Shaping a nanobody against enolase-phosphatase E1

The starting design is a 112-residue nanobody that sits against helices and loops of enolase-phosphatase E1 from Clastoptera arizonana. All structures and binding outcomes here come from computation, and none has been measured. Residues are numbered sequentially along each chain, not by an antibody scheme.

Target: MLNYAKYKCVFDLYFSIYDDVEPCLQKWKNLGKSICVYSSGSVQAQKLLFGKTEKGNLLPLFSAYFDTNVGQKIESKSYTRIAQKLNCQPKDILFLTDVSKEARAAAEAGLQAVLLSRPGNAPLSSQDYKDFLVISNFNELNVL

Starting nanobody: EVQLVESGGGLVQAGGSLRLSCVASGIILSRNFIAWYRQPPGNERDWVATIFRRRTVYADSVKGRFTVSRDNAKNTLYLQMNSLEPEDTATYYCWDDSNKIWGQGTLVTVSS

Here is the predicted structure of the unmutated complex.
């Protein structure tokens, strides 16, 4: 059983479109977790997208924002730099993604990667299921 | 090569409607952060709306009047502009934030 009590959570802002995500992030923040975003859109675009939602300003949920200035999402060095900027060990970072190559890059850098299999997404490979925990929504994570 | 080509601009009376198109090549629009901006005559470019996947956000000045949609089969982004006002007069641009690419723009003139 993985202990998430000390983890920082990093995810692509895209996931915030799913109804399960915001309540889970609020719960995790209330448990003292740092919630960070890493997306291909610029930090400015991320803040525009999620500072003016129909449910209000979601930016207070997030402790840090990363874009491709730190590196490409499929390169392991990007995740090493994220860990350095967050001043924590890679093993203490939970990374959530629906892209196999991103999960593999994060895992190579020592992060804990979890794959999302969302409805309508391209199927993950059998190797992905062997290599990673695969979940269908954020409620399936047991964050302590 | 990534290209964004806007079209559909023109002259329209206040209170009218107009639909702009942004056709993309070299990218898949549904995978990128794409935005509409506008540049009023003699002014800087102002943000209008951003779309990423199924989430869209609008500037306060256009919320409720403008709607962004995307046709993935045609790799085309649309901006439906309703209840147009003279202050909406501008050159409208499509922006791919992920690749840092601007379209050439399409002029919209709203007459009183």
């Amino acid at each position: 059983m993985l202990n998430y009590a000390k983890y920082k959570c990093v995810f692509d802002l895209y996931f915030s479109i799913y109804d399960d995500v915001e309540p889970c992030l609020q719960k995790w923040k209330n448990l003292g977790k740092s919630i960070c975003v890493y997306s291909s859109g610029s930090v400015q675009a991320q803040k525009l997208l999620f500072g003016k939602t129909e449910k209000g300003n979601l930016l207070p949920l997030f402790s840090a924002y990363f874009d491709t200035n730190v590196g490409q999402k499929i390169e392991s060095k990007s995740y090493t730099r994220i860990a350095q900027k967050l001043n924590c060990q890679p093993k203490d970072i939970l990374f959530l993604t629906d892209v196999s190559k991103e999960a593999r890059a994060a895992a190579e850098a020592g992060l804990q990667a979890v794959l999302l299999s969302r409805p309508g997404n391209a199927p993950l490979s059998s190797q992905d299921y062997k290599d990673f925990l695969v979940i269908s929504n954020f409620n399936e994570l047991n964050v302590l | 090569e990534v290209q964004l080509v806007e079209s559909g601009g023109g002259l329209v009376q206040a209170g009218g409607s107009l639909r702009l198109s942004c056709v993309a090549s070299g990218i898949i629009l549904s995978r990128n952060f794409i935005a509409w901006y506008r540049q009023p005559p003699g002014n800087e470019r102002d943000w209008v709306a951003t779309i990423f996947r199924r989430r869209t956000v609008y500037a306060d000045s256009v919320k409720g009047r403008f709607t962004v949609s995307r046709d993935n089969a045609k790799n085309t982004l649309y901006l439906q502009m309703n209840s147009l006002e003279p202050e909406d007069t501008a050159t409208y641009y499509c922006w791919d934030d992920s690749n840092k690419i601007w379209g050439q723009g399409t002029l919209v003139t709203v007459s009183s």

The binder's Phe33 in CDR1 and Thr50, Phe52, Arg55 and Val57 in CDR2 gather around target Leu49. Its Phe52 and Arg53 meet target Tyr14, framework Trp47 lies against target Leu48 and Lys52, and Asp97 in CDR3 hydrogen-bonds to target Ser42. Each variant is compared with the baseline, the best design so far, and swaps are always in the binder.

With aspartate in place of Ser98 in CDR3, predicted binding is improved. The serine only grazes target Ser40 and Gly41, whereas the aspartate rests against Ser40 and hydrogen-bonds to it. A short polar side chain with a little more reach seems to suit this loop. The variant becomes the baseline.

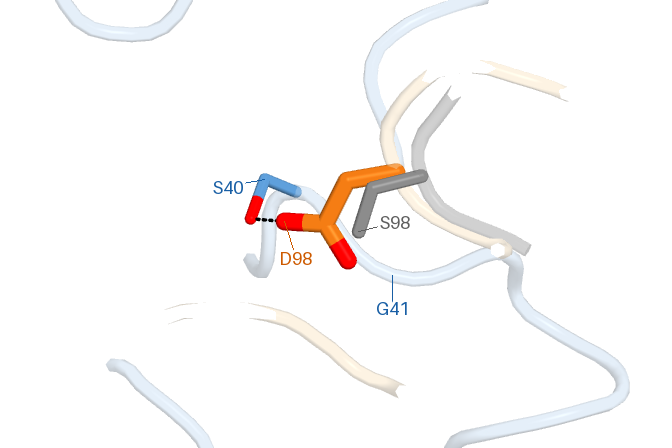
Aspartate in place of Ser98 near target Ser40 and Gly41, with the old side chain gray, the new one orange and target residues blue. Here and below, any dashes link polar atoms that lie close in one sampled model; the description keeps to bonds found in a majority of the models.

Aspartate in place of Phe33, with histidine in place of Asp97, brings a large predicted loss and no reliable pose. In the baseline, Phe33 covers target Leu13, Gly41, Ala45 and Leu49, while Asp97 bonds to the backbone and side chain of target Ser42. Putting charge on a nonpolar patch or disturbing those bonds could each be costly.

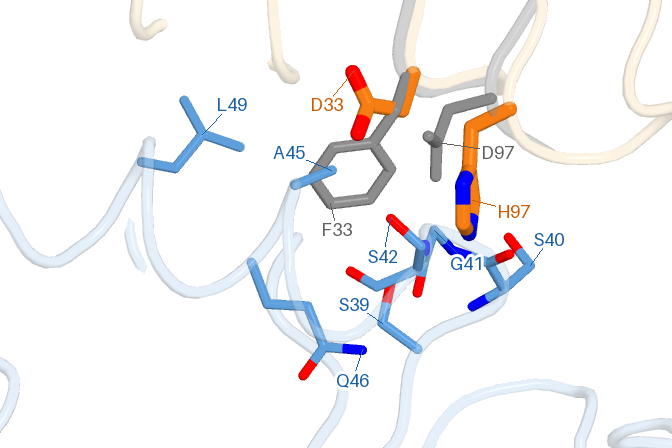
The swaps at 33 and 97, laid onto the earlier pose, near target Ser42, Ala45 and Leu49.

A variant with aspartate in place of Ser30 and arginine in place of Lys100 is superior by the score. Asp30 merely brushes target Tyr14. Arg100 packs against target Ser42, which the lysine hardly reached, and donates a hydrogen bond to the Ser40 backbone. Elsewhere, binder Arg31 gains contact with Tyr14 and a salt bridge to the target's Asp98, and binder Arg53 bonds to Tyr14. Both swaps are kept, their separate contributions unknown.

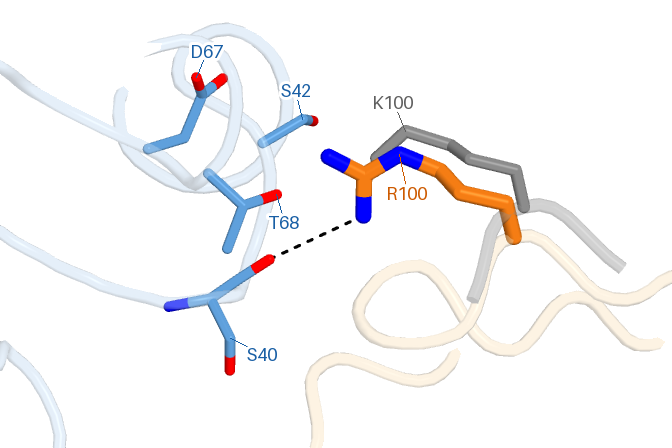
Arginine in place of Lys100, near target Ser40 and Ser42.

Predicted binding is sharply reduced by glutamate in place of Arg55 and tyrosine in place of Arg100, and no dependable pose emerges. Arg55 had lain against target Leu49 and Phe50, and Arg100 had bonded to the Ser40 backbone. Charge reversal at one site or a bulky ring at the other may be responsible.

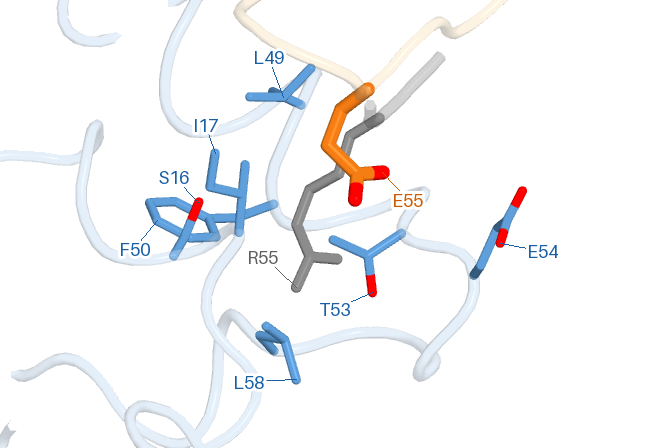
Glutamate in place of Arg55, near target Leu49, Phe50 and Glu54.

Methionine in place of Ile34 and leucine in place of Phe52 give a predicted gain. Neither residue at 34 makes lasting contact with the target. Leu52 retains target Tyr14 and Leu49 but lets go of Leu13, and the hydrogen bond from binder Asp98 to target Ser40 disappears. These contacts do not explain the gain. Both swaps enter the baseline.

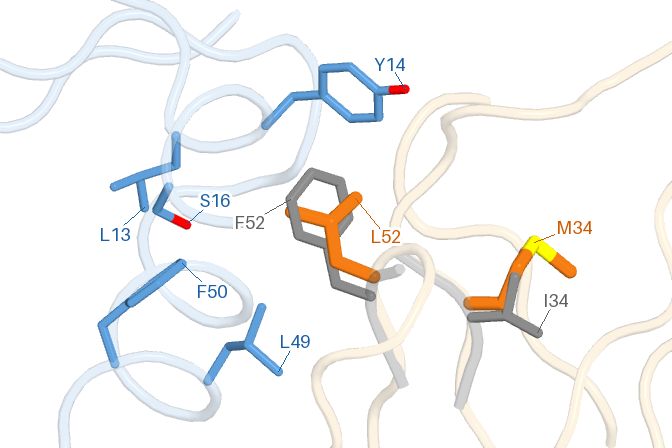
Leucine in place of Phe52 and methionine in place of Ile34, with target Leu13, Tyr14 and Leu49.

With isoleucine in place of Leu52 and leucine in place of Asp98, the design is far inferior by the score. Ile52 meets the same target residues, Tyr14 and Leu49, but Leu98 scarcely reaches target Ser40. A greasy side chain plausibly suits that polar loop poorly, although isoleucine's different branching may also matter.

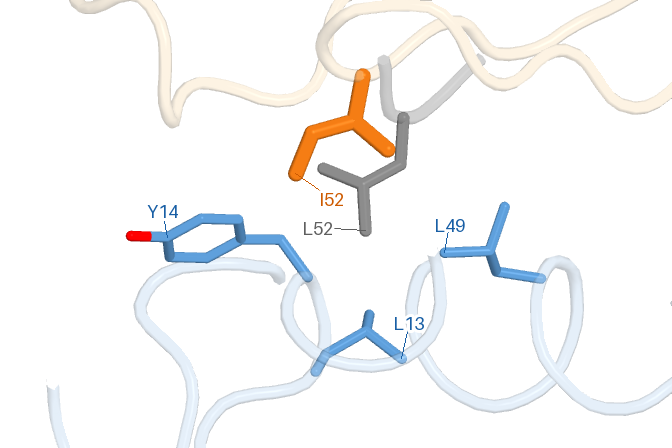
Isoleucine in place of Leu52, beside target Leu13, Tyr14 and Leu49.

Serine in place of Arg31 and valine in place of Thr56 reduce predicted binding. Serine gives up the arginine's packing on target Tyr14 and its salt bridge to target Asp98, while valine loses only a glancing touch on target Leu49. The missing arginine is the likelier cause, though the pair does not isolate it.

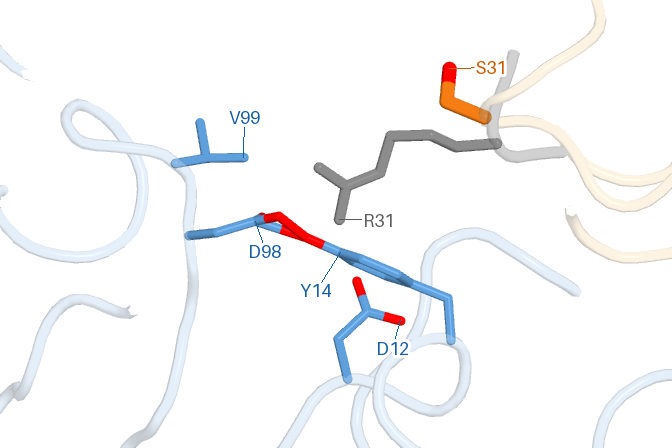
Serine in place of Arg31, near target Tyr14 and Asp98.

A large predicted loss follows from aspartate in place of Arg31 and tyrosine in place of Asp97, with no trustworthy pose. In the baseline arrangement, Asp31 would face the like charge of target Asp98, and Tyr97 would put a large ring where a small carboxylate bonds to target Ser42. Either could upset the fit.

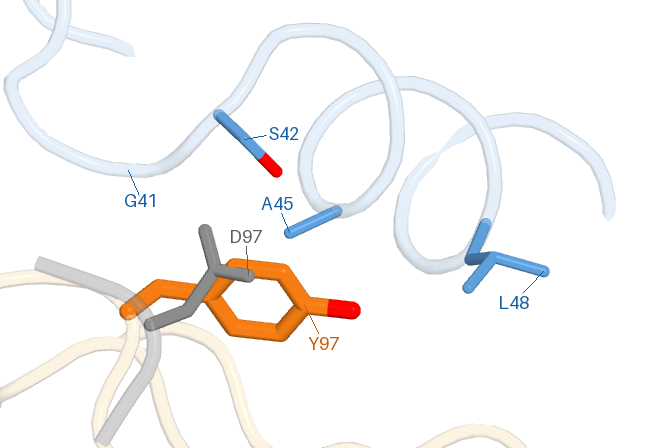
Tyrosine in place of Asp97, laid onto the earlier pose, near target Ser42 and Ala45.

Phenylalanine in place of Arg54 leaves predicted binding essentially unchanged. The arginine's hydrogen bond to the backbone of target Ile17 goes, and the ring finds no steady partner, so that bond appears to be worth little. The baseline stays.

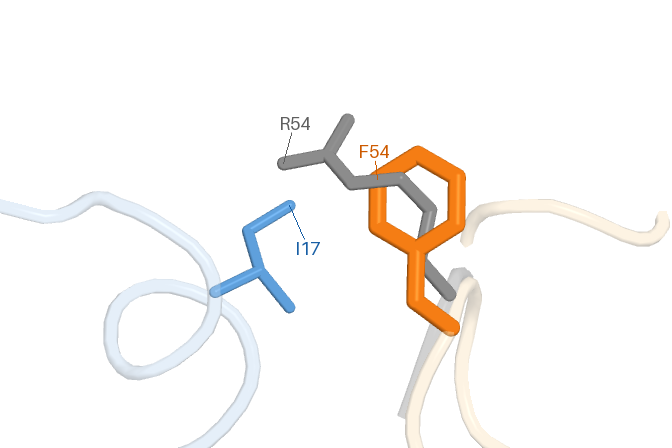
Phenylalanine in place of Arg54, near target Ile17.

Tryptophan in place of Arg53, together with glutamate in place of Asp98, is inferior by the score. Trp53 still lies against target Tyr14 and Ile17 but loses the hydrogen bond to Tyr14. Glu98 gains a bond to target Ser40, while binder Arg100 loses its hold on Ser40 and Ser42. The new bond apparently fails to compensate.

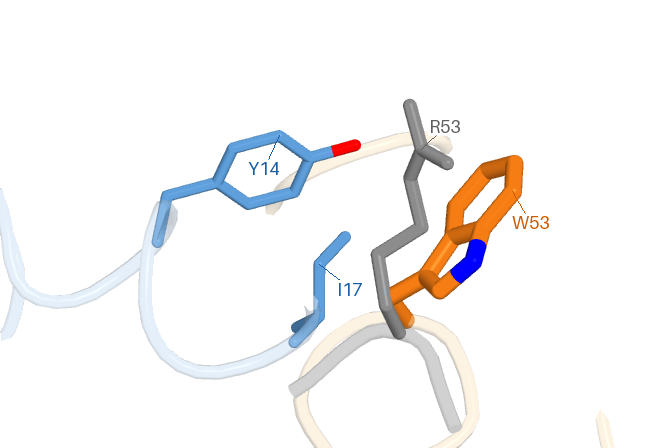
Tryptophan in place of Arg53, beside target Tyr14 and Ile17.

With glycine in place of Thr56 and asparagine in place of Asp98, predicted binding is about level, and the baseline stands. Glycine drops a marginal contact with target Leu49. Asparagine, close to aspartate in size but neutral, still rests on target Ser40, suggesting that position 98 can do without its charge.

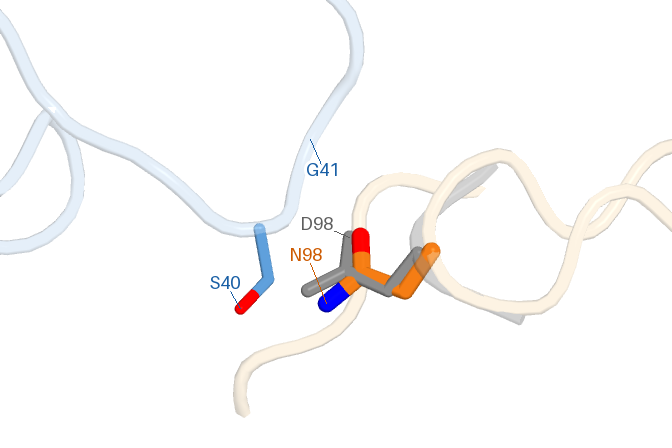
Asparagine in place of Asp98, near target Ser40 and Gly41.

Glutamate in place of Asp98, this time alone, produces a predicted loss. It hydrogen-bonds to target Ser40, but binder Asp97 slips off target Ala45, Phe33 off Gln46 and Arg55 off Phe50, despite some new packing elsewhere. One extra methylene seems to shift its neighbors, so an added hydrogen bond need not mean a better design.

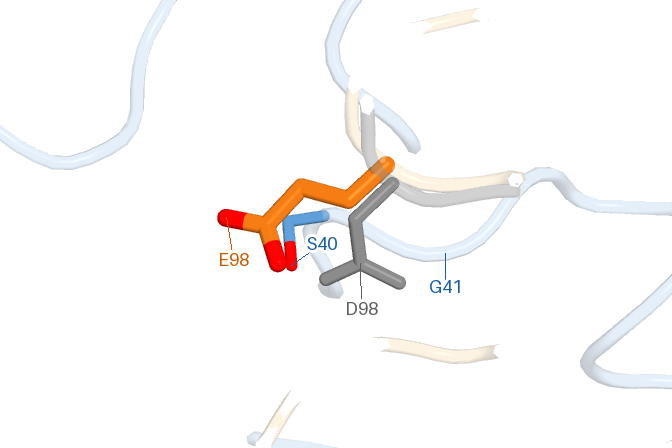
Glutamate in place of Asp98, near target Ser40 and Gly41.

Isoleucine in place of Phe33 and lysine in place of Tyr58 improve predicted binding. Ile33 keeps target Ala45 and Leu49, trading Gly41 and Gln46 for Leu13. Lys58, like the tyrosine, only skims target Lys52. Binder Thr50 now meets Leu49, and Leu52 reaches Leu13 and Ile17. The smaller residue at 33 may let the nonpolar surfaces settle together, though it is not tested alone. Both swaps are carried forward.

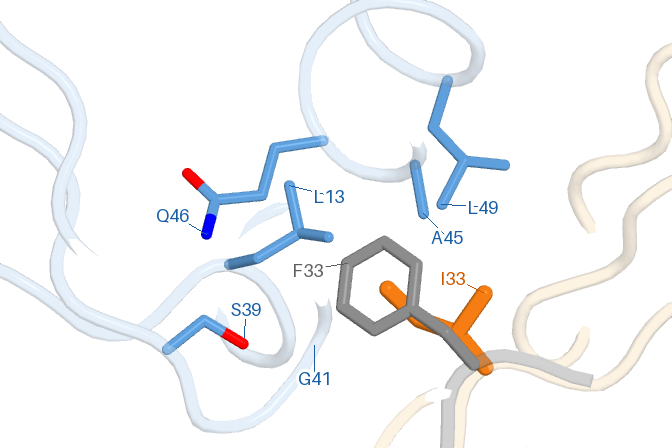
Isoleucine in place of Phe33, among target Leu13, Ala45 and Leu49.

The variant with glutamate in place of Leu52 and leucine in place of Arg53 is inferior by the score. Glu52 loses target Ile17 and sets a charge among Leu13, Tyr14 and Leu49, where shedding water is probably costly. Leu53 keeps Ile17 but cannot hydrogen-bond to Tyr14.

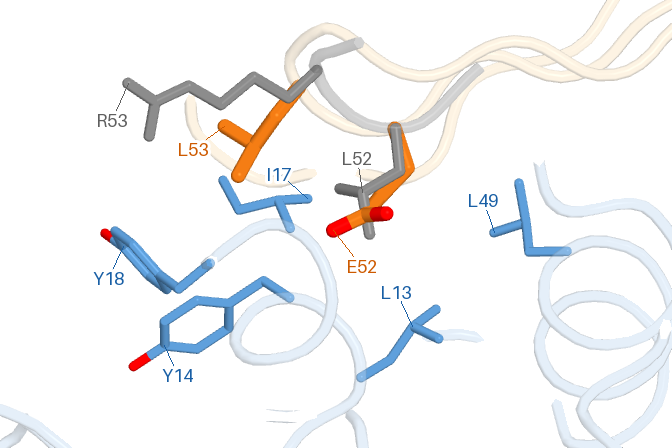
Glutamate in place of Leu52 and leucine in place of Arg53, near target Tyr14, Ile17 and Leu49.

Predicted binding is reduced with glycine in place of Arg54 and phenylalanine in place of Val57. Position 54 has no stable contact in either design. Phe57 meets target Leu49 and Lys52 as valine does, but binder Ile33 leaves Ala45 and Leu49 for Tyr14. The ring may be pushing the interface out of register.

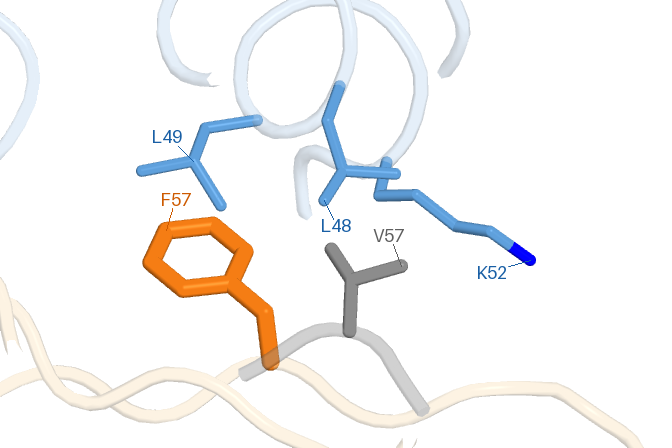
Phenylalanine in place of Val57, beside target Leu48, Leu49 and Lys52.

Isoleucine in place of Arg31 and tyrosine in place of Val57 give a predicted loss. Ile31 makes a backbone hydrogen bond to target Tyr14 but forfeits the salt bridge to target Asp98. Tyr57 keeps target Leu49 and Lys52, yet binder Ile33 again leaves Ala45 and Leu49. Seeing this shift with both rings suggests that position 57 has limited room.

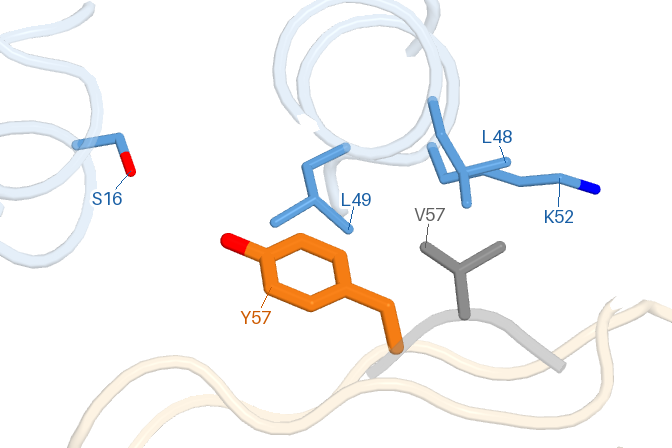
Tyrosine in place of Val57, beside target Leu48, Leu49 and Lys52.

Threonine in place of Arg53 and serine in place of Arg55 make no real difference to predicted binding. Hydrogen bonds to target Tyr14 and Ser16 vanish, Thr53 stays on Ile17, and Ser55 just brushes Leu49. Neither arginine appears essential, so their removal alone is unlikely to explain the earlier losses. The baseline is retained.

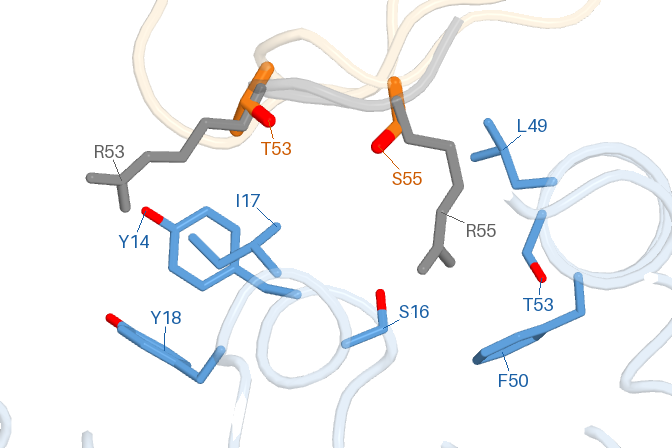
Threonine in place of Arg53 and serine in place of Arg55, near target Tyr14, Ser16, Ile17 and Leu49.

The best design overall carries Asp30, Ile33, Met34, Leu52, Lys58, Asp98 and Arg100. It is far superior to the start by the score, and its interface is predicted with confidence.

Final nanobody: EVQLVESGGGLVQAGGSLRLSCVASGIILDRNIMAWYRQPPGNERDWVATILRRRTVKADSVKGRFTVSRDNAKNTLYLQMNSLEPEDTATYYCWDDDNRIWGQGTLVTVSS

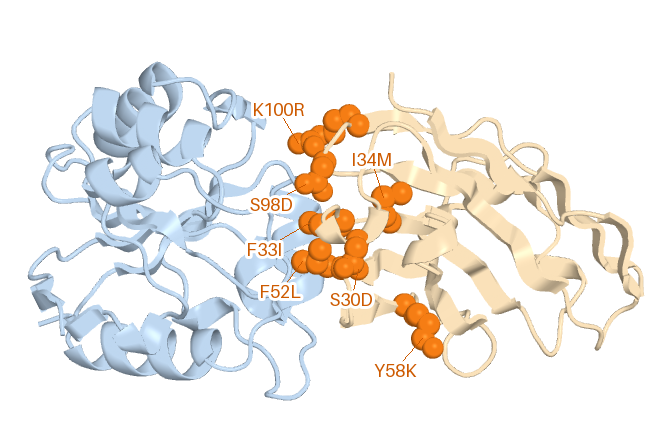
The final complex, with the target pale blue, the binder pale orange and side chains that differ from the start as orange spheres.

The predictions favor moderately sized nonpolar side chains, here binder Ile33, Leu52 and Val57, over the patch formed by target Leu13, Tyr14, Ile17, Ala45 and Leu49. At target Ser40 and Ser42 they favor polar partners: aspartate at binder position 97, a short aspartate or asparagine at 98, and arginine at 100. Binder Arg31 supplies a positive charge for the target's Asp98, while positions 53 to 56 tolerate some substitutions.

The predictions disfavor glutamate at 98, the only loss traced to a single swap. Paired swaps also caution against acidic residues at 33, 52 or 55, rings at 57, 97 or 100, leucine at 98 combined with isoleucine at 52, and replacing Arg31.